Biochemist: The target is a PqqD family protein from Mucilaginibacter, or possibly one domain of it.

Target sequence: MEPFLLNVGKRTYKVIPSVTNQTTFSVINYSSFYTIARLTEGYWEIVEHRFGDHSIPLQEIGRHIEEHCKLS

Starting minibinder: SNMTMEEVIRELRRLRRAAESGDLEEIQNAVLDLAVENGVLPRDHAEAYRELHAGWFSLYKGGKISRRQLAELVKVVIDVVIDAAEEKAQ

The predicted pose of the binder on its target:
């Protein structure tokens, strides 16, 4: 699946789906780099934080990914 | 390098266009080197992207993703670096 953009709140994120793990997504912008994973429908976790000093709206980003990728 | 941010952004856009047909590994390395040399990214941020990119190239060499897919991933990182350079140009 190809990378896509999400607008969540006042921020834009670039989302990169994992090729080898359908539950895992890299979520990045110029100032932050997270890897998140879907544990179950509607419940996400951060599996890696490479850099960035702001929290991300994790469950909201996850809901947008589910809608974009038609996971639910 | 004595490049202004405007010159850096112009070079990044040239590299982004080159990703359509050029050597993607050389392009990605050039983008990150340019970013670090000109203060656009801290070295540790560039290293995170190098690690991510190494994983993508491994998948490409293993036949798990196409050149087109790899080029799209490389361009995402270039766009992130352009955004960072634009932030610093203000």
């Amino acid at each position: 699946m190809e990378p896509f953009l999400l607008n969540v709140g006042k921020r834009t994120y670039k989302v990169i789906p994992s090729v080898t793990n359908q539950t895992t997504f890299s979520v990045i912008n110029y100032s932050s780099f997270y890897t998140i994973a879907r544990l179950t429908e509607g419940y996400w976790e951060i599996v890696e934080h490479r850099f960035g000093d702001h929290s991300i709206p994790l469950q909201e980003i996850g809901r947008h990914i589910e809608e974009h990728c038609k996971l639910s | 390098s004595n490049m202004t941010m405007e010159e850096v952004i112009r070079e990044l856009r040239r590299l982004r266009r080159a990703a359509e047909s050029g050597d993607l590994e050389e392009i990605q390395n050039a983008v990150l080197d340019l970013a670090v040399e000109n203060g656009v990214l801290p070295r540790d941020h560039a290293e995170a992207y190098r690690e991510l990119h190494a994983g993508w190239f491994s998948l490409y060499k293993g036949g798990k993703i196409s050149r087109r897919q790899l080029a799209e991933l490389v361009k995402v990182v270039i766009d992130v670096v352009i955004d960072a350079a634009e932030e610093k140009a203000q």

All the structures and binding effects we discuss are computed, not measured.

What does the binder mutation I65F do?

Structural biologist: Predicted binding is essentially unchanged. Ile65 lies in a loop against the target's Val19, and the larger phenylalanine reaches no new partner. The starting design remains the parent sequence.

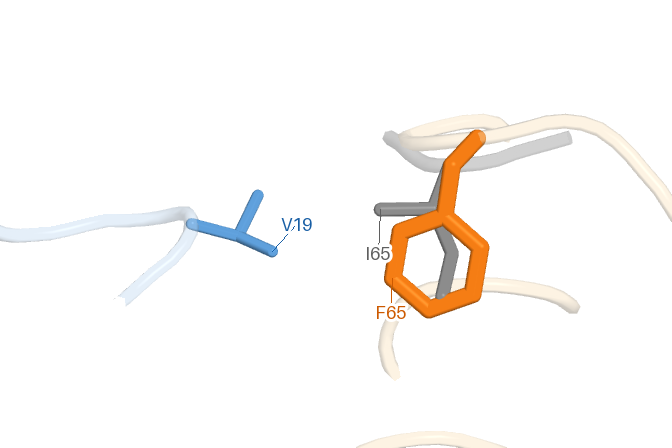
I65F near Val19, with the old side chain gray, the new one orange and target residues blue. The close-ups each come from a single predicted structure, whose polar contacts are dashed; the text counts only contacts that most of the models share.

Biochemist: What about D83M, in helix 4?

Structural biologist: It is predicted to weaken binding. Asp83 forms a salt bridge with the target's Lys14 and rests against its Tyr30. Methionine keeps only the Tyr30 contact. The binder's Asp79 pairs with Lys14 instead, apparently without making up the difference.

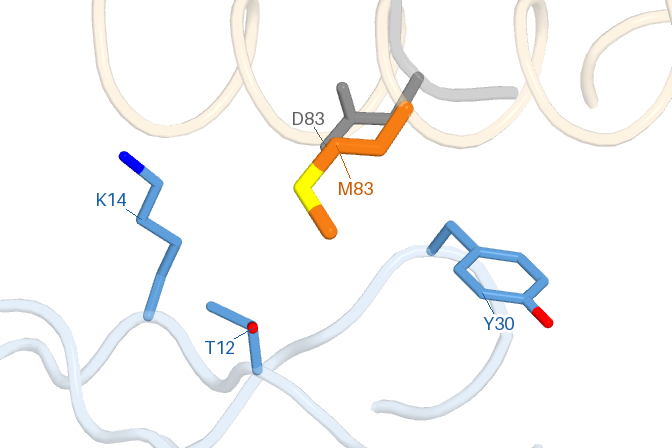
D83M with the target's Thr12, Lys14 and Tyr30.

Biochemist: And L59A, in helix 3?

Structural biologist: That is a predicted gain, and it becomes the parent sequence. Alanine still meets the target's Val19, as leucine does, while the binder's Ile65 slips away from that valine. A smaller side chain may fit more comfortably here, though the contacts don't establish why.

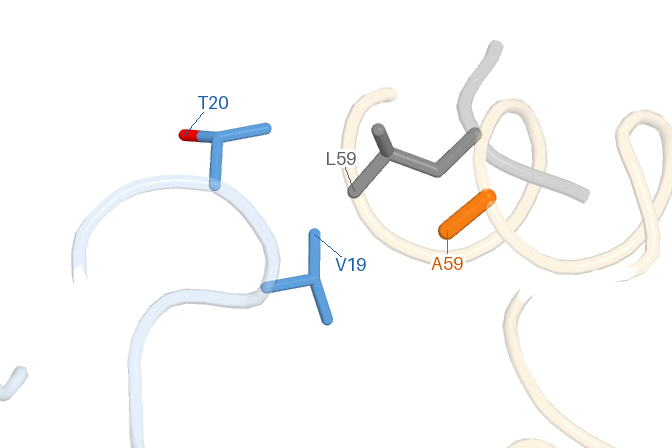
L59A with the target's Val19 and Thr20.

Biochemist: How does Q69N fare?

Structural biologist: It is computed to be neutral, so the parent sequence stays. Gln69, in helix 4, only grazes the target's Met1, and the shorter asparagine has no lasting partner. That contact seems dispensable.

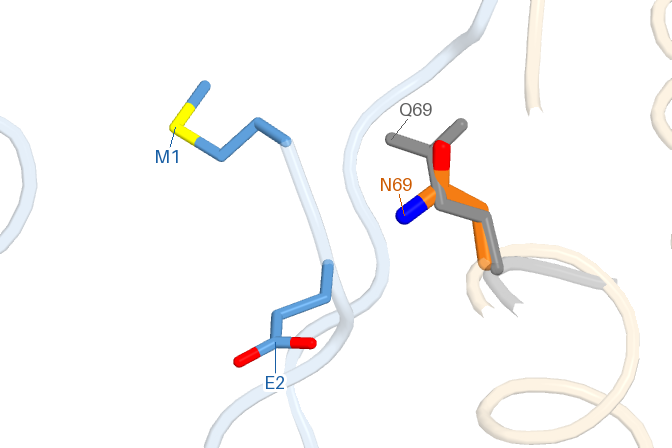
Q69N near the target's Met1 and Glu2.

Biochemist: What happens with I65T and L73F together?

Structural biologist: Predicted binding hardly moves, and neither is kept. Threonine brushes the target's Val19 much as isoleucine does, and phenylalanine in helix 4 takes over leucine's contact with its Ile16. The binder's Tyr49 also reaches the target's Ile28, with no evident net benefit.

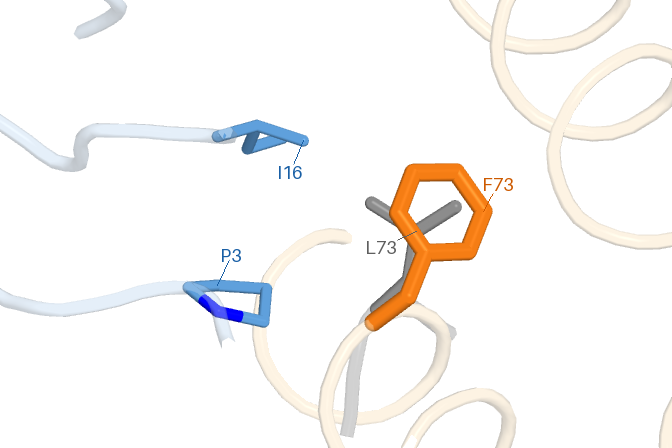
L73F with the target's Pro3 and Ile16.

Biochemist: And Y49E with R68K?

Structural biologist: This mutant is predicted to impair binding severely. In the parent sequence, Tyr49 in helix 3 lies against the target's Phe33 and Phe51, and Arg68 in helix 4 pairs with its Glu2. The mutant cannot be placed reliably, so its contacts are unknown. Lysine preserves the positive charge, which makes glutamate among aromatic rings the likelier problem, but neither mutation is tested alone.

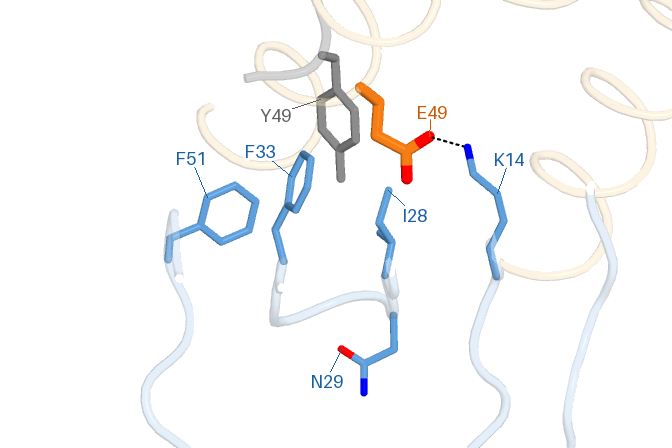
Y49E with target residues including Ile28, Phe33 and Phe51.

Biochemist: What about W56N with V76W?

Structural biologist: The pair brings a large predicted loss. Trp56 in helix 3 covers the target's Pro3, Ile16 and Val19, while Val76 in helix 4 meets its Pro3 and Lys14. No trustworthy arrangement emerges for the mutant. Asparagine could leave hydrophobic surface uncovered, tryptophan could crowd the valine's space, or both.

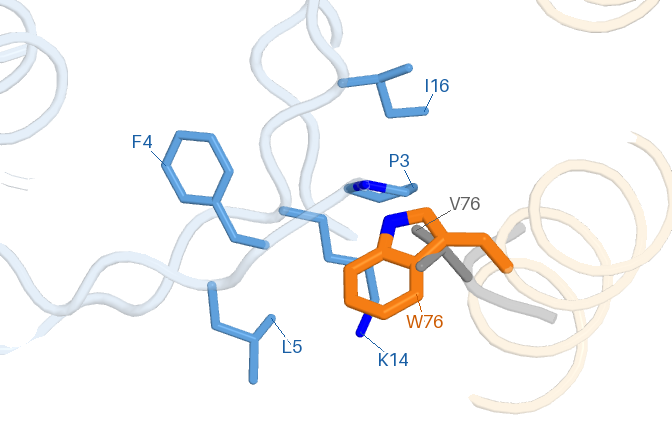
V76W with target residues including Pro3, Lys14 and Ile16.

Biochemist: And V80R with A84Y, both in helix 4?

Structural biologist: That is computed to be strongly unfavorable. Val80 sits against the target's Lys14 and Ile28, and Ala84 just reaches its Tyr30. The mutant's position on the target is too uncertain to read contacts from. Both replacements add bulk, and arginine would bring positive charge near Lys14, but their effects can't be separated.

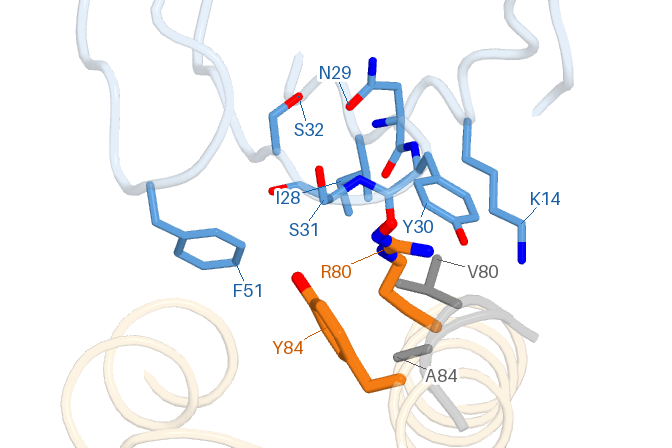
V80R and A84Y with target residues including Lys14, Ile28 and Tyr30.

Biochemist: What does L52Y do in helix 3?

Structural biologist: It is predicted to impair binding. Tyrosine keeps leucine's contacts with the target's Ile16 and Phe33 and adds a hydrogen bond to its Ser26, while the binder's Tyr49 reaches Ile28. However, the binder's Ala48 loses Phe33 and its Ala59 loses Val19. The larger ring may shift the helix, costing more than the hydrogen bond returns.

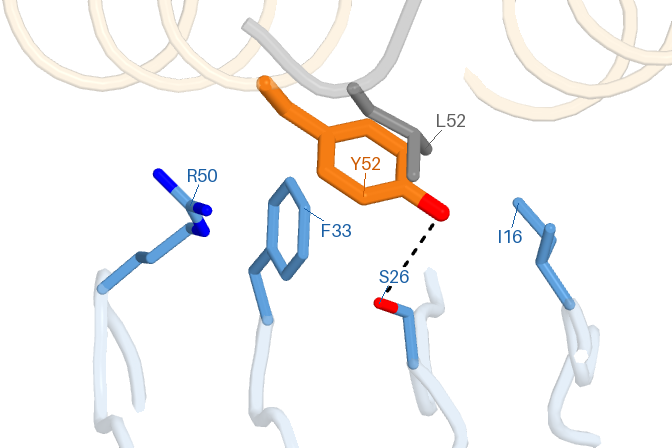
L52Y with the target's Ile16, Ser26, Phe33 and Arg50.

Biochemist: And its neighbor, with E51L?

Structural biologist: The result is a predicted loss. Glu51 forms a salt bridge with the target's Arg50, whereas leucine scarcely reaches it. The negative charge is probably what this position contributes.

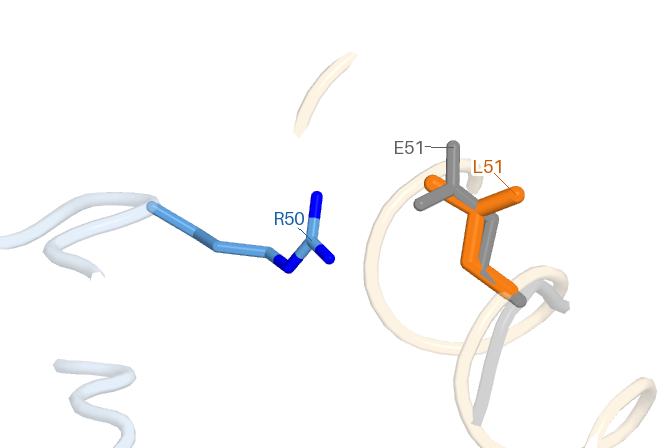
E51L beside the target's Arg50.

Biochemist: How about L32M with Y49F?

Structural biologist: Together they are predicted to improve binding, and both enter the parent sequence. Position 32, in helix 2, has no stable target contact with either residue. Phe49 retains tyrosine's contacts with the target's Phe33 and Phe51 and adds Ile28. The binder's Trp56 also reaches the target's Pro17, and its Glu87 gains a hydrogen bond to Tyr30. Dropping the hydroxyl may suit this hydrophobic patch, but Met32 could contribute indirectly.

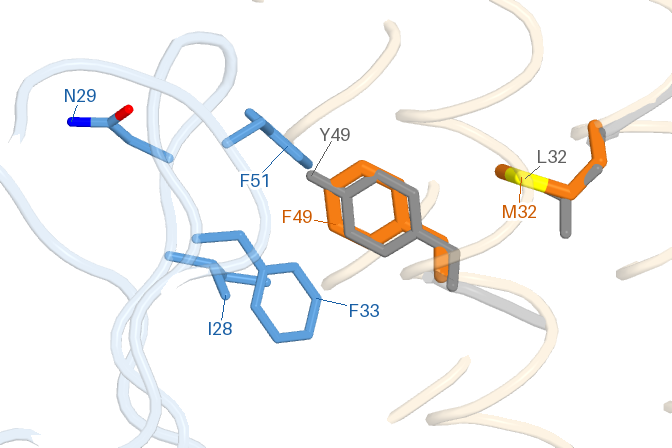
Y49F and L32M, with the target's Ile28, Asn29, Phe33 and Phe51.

Biochemist: What does E51K do?

Structural biologist: It is computed to be unfavorable. The salt bridge to the target's Arg50 gives way to neighboring positive charges, which probably repel. Packing shifts too: the binder's Ile65, Leu73 and Val76 gain the target's Val19, Pro3 and Ile16, respectively, while Leu52 loses Ile16 and Trp56 loses Pro3 and Pro17.

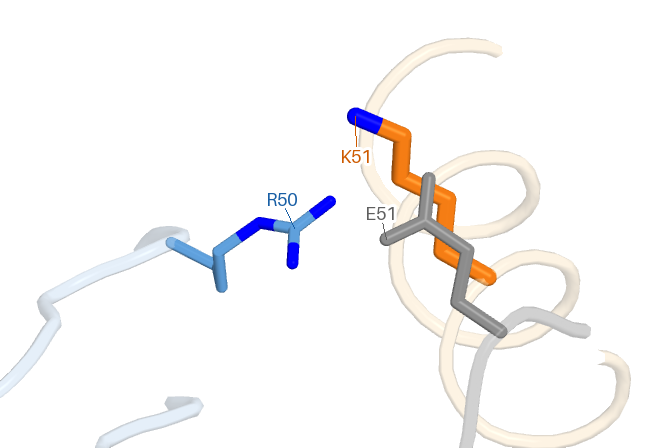
E51K beside the target's Arg50.

Biochemist: And E72L with E87L, in helix 4?

Structural biologist: This mutant is predicted to weaken binding. Glu72 only skims the target's Glu2 and Pro3, while leucine settles against Glu2. Leu87 keeps glutamate's packing against the target's Tyr30 but cannot hydrogen-bond to it. That missing bond is a plausible cause, though position 72 may share responsibility.

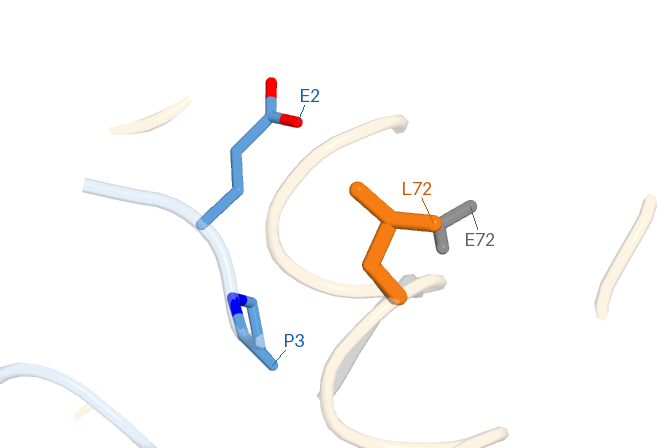
E72L with the target's Glu2 and Pro3.

Biochemist: What about Q28A, in helix 2?

Structural biologist: It is predicted to strengthen binding and joins the parent sequence. Neither glutamine nor alanine makes steady contact with the target. Packing elsewhere shifts just as it does with E51K, which has the opposite outcome, so the contacts don't explain the gain. Alanine's preference for helices might help the binder hold its shape.

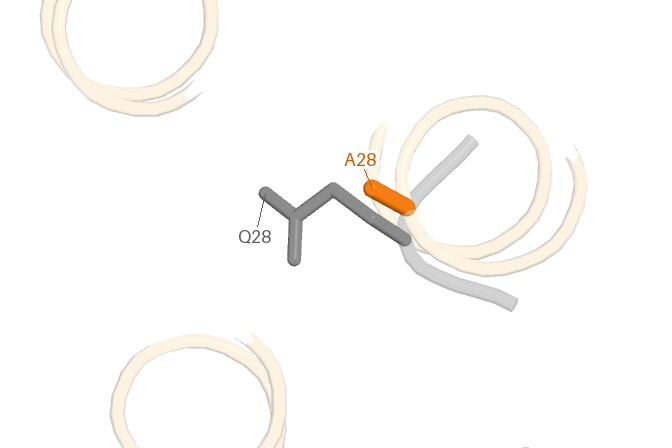
Q28A, with no target residue close enough to be drawn.

Biochemist: And E51R with A84K?

Structural biologist: The predicted loss is large. Arg51 finds a salt bridge with the target's Glu48, but gives up glutamate's pairing with Arg50 and puts a like charge beside it. Lys84 lies against the target's Tyr30, as alanine does. Charge reversal fits the other results at position 51, although Lys84 may add to the damage.

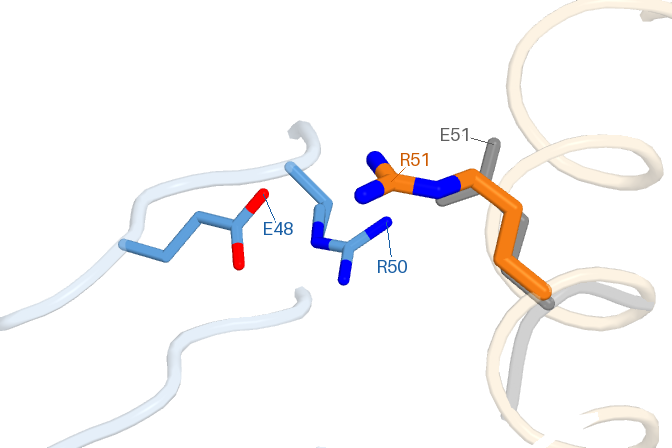
E51R with the target's Glu48 and Arg50.

Biochemist: How does D83A fare?

Structural biologist: It is computed to be unfavorable. Aspartate's salt bridge to the target's Lys14 disappears, alanine makes only glancing contact with Tyr30, and the binder's Val80 loses Lys14 too. Taken with D83M, this suggests that the charge matters, whatever the replacement's size.

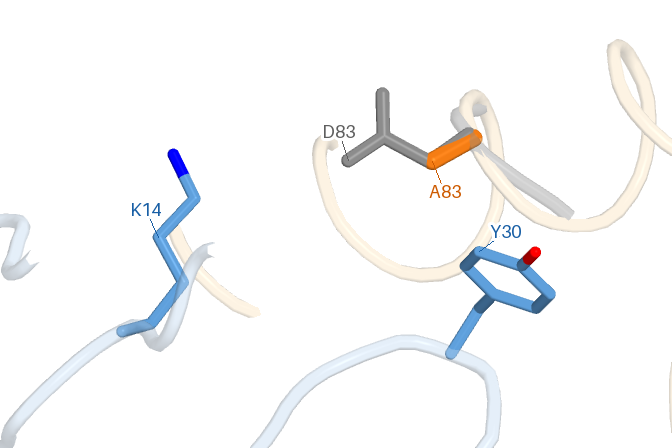
D83A with the target's Lys14 and Tyr30.

Biochemist: Which design comes out best overall?

Structural biologist: The one carrying Q28A, L32M, Y49F and L59A. It is predicted to bind far better than the starting design, with a confidently modelled interface.

Its sequence is: SNMTMEEVIRELRRLRRAAESGDLEEIANAVMDLAVENGVLPRDHAEAFRELHAGWFSAYKGGKISRRQLAELVKVVIDVVIDAAEEKAQ

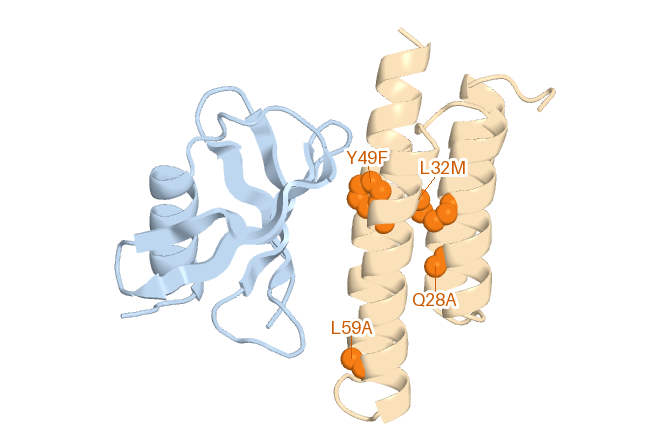
The final complex, with the target pale blue, the binder pale orange and side chains that differ from the start as orange spheres.

Biochemist: So what does this target want from a binder?

Structural biologist: The predictions favor hydrophobic packing from helices 3 and 4, supported by complementary charges. In helix 3, His45, Ala48, Phe49 and Leu52 cover the target's aromatic patch of Phe33 and Phe51, Trp56 meets its Ile16, and a small residue at 59 suits its Val19. In helix 4, compact valines at 76 and 80 lie across the target's Lys14, Ile16 and Ile28. Alanine at 28 is favored away from the interface, and Met32 is supported only alongside Phe49.

The clearest preferences are acidic: Glu51 for the target's Arg50 and Asp83 for its Lys14. Glu87's hydrogen bond to the target's Tyr30 is probably worth keeping, while binder positions 65, 69 and 73 appear more tolerant.

The predictions argue against removing either acidic anchor, putting positive charge at 51, or enlarging Leu52 to tyrosine. Less certainly, because the evidence comes from paired mutations, they also discourage charge at 49, a small polar residue at 56, and bulky replacements at 76, 80 or 84.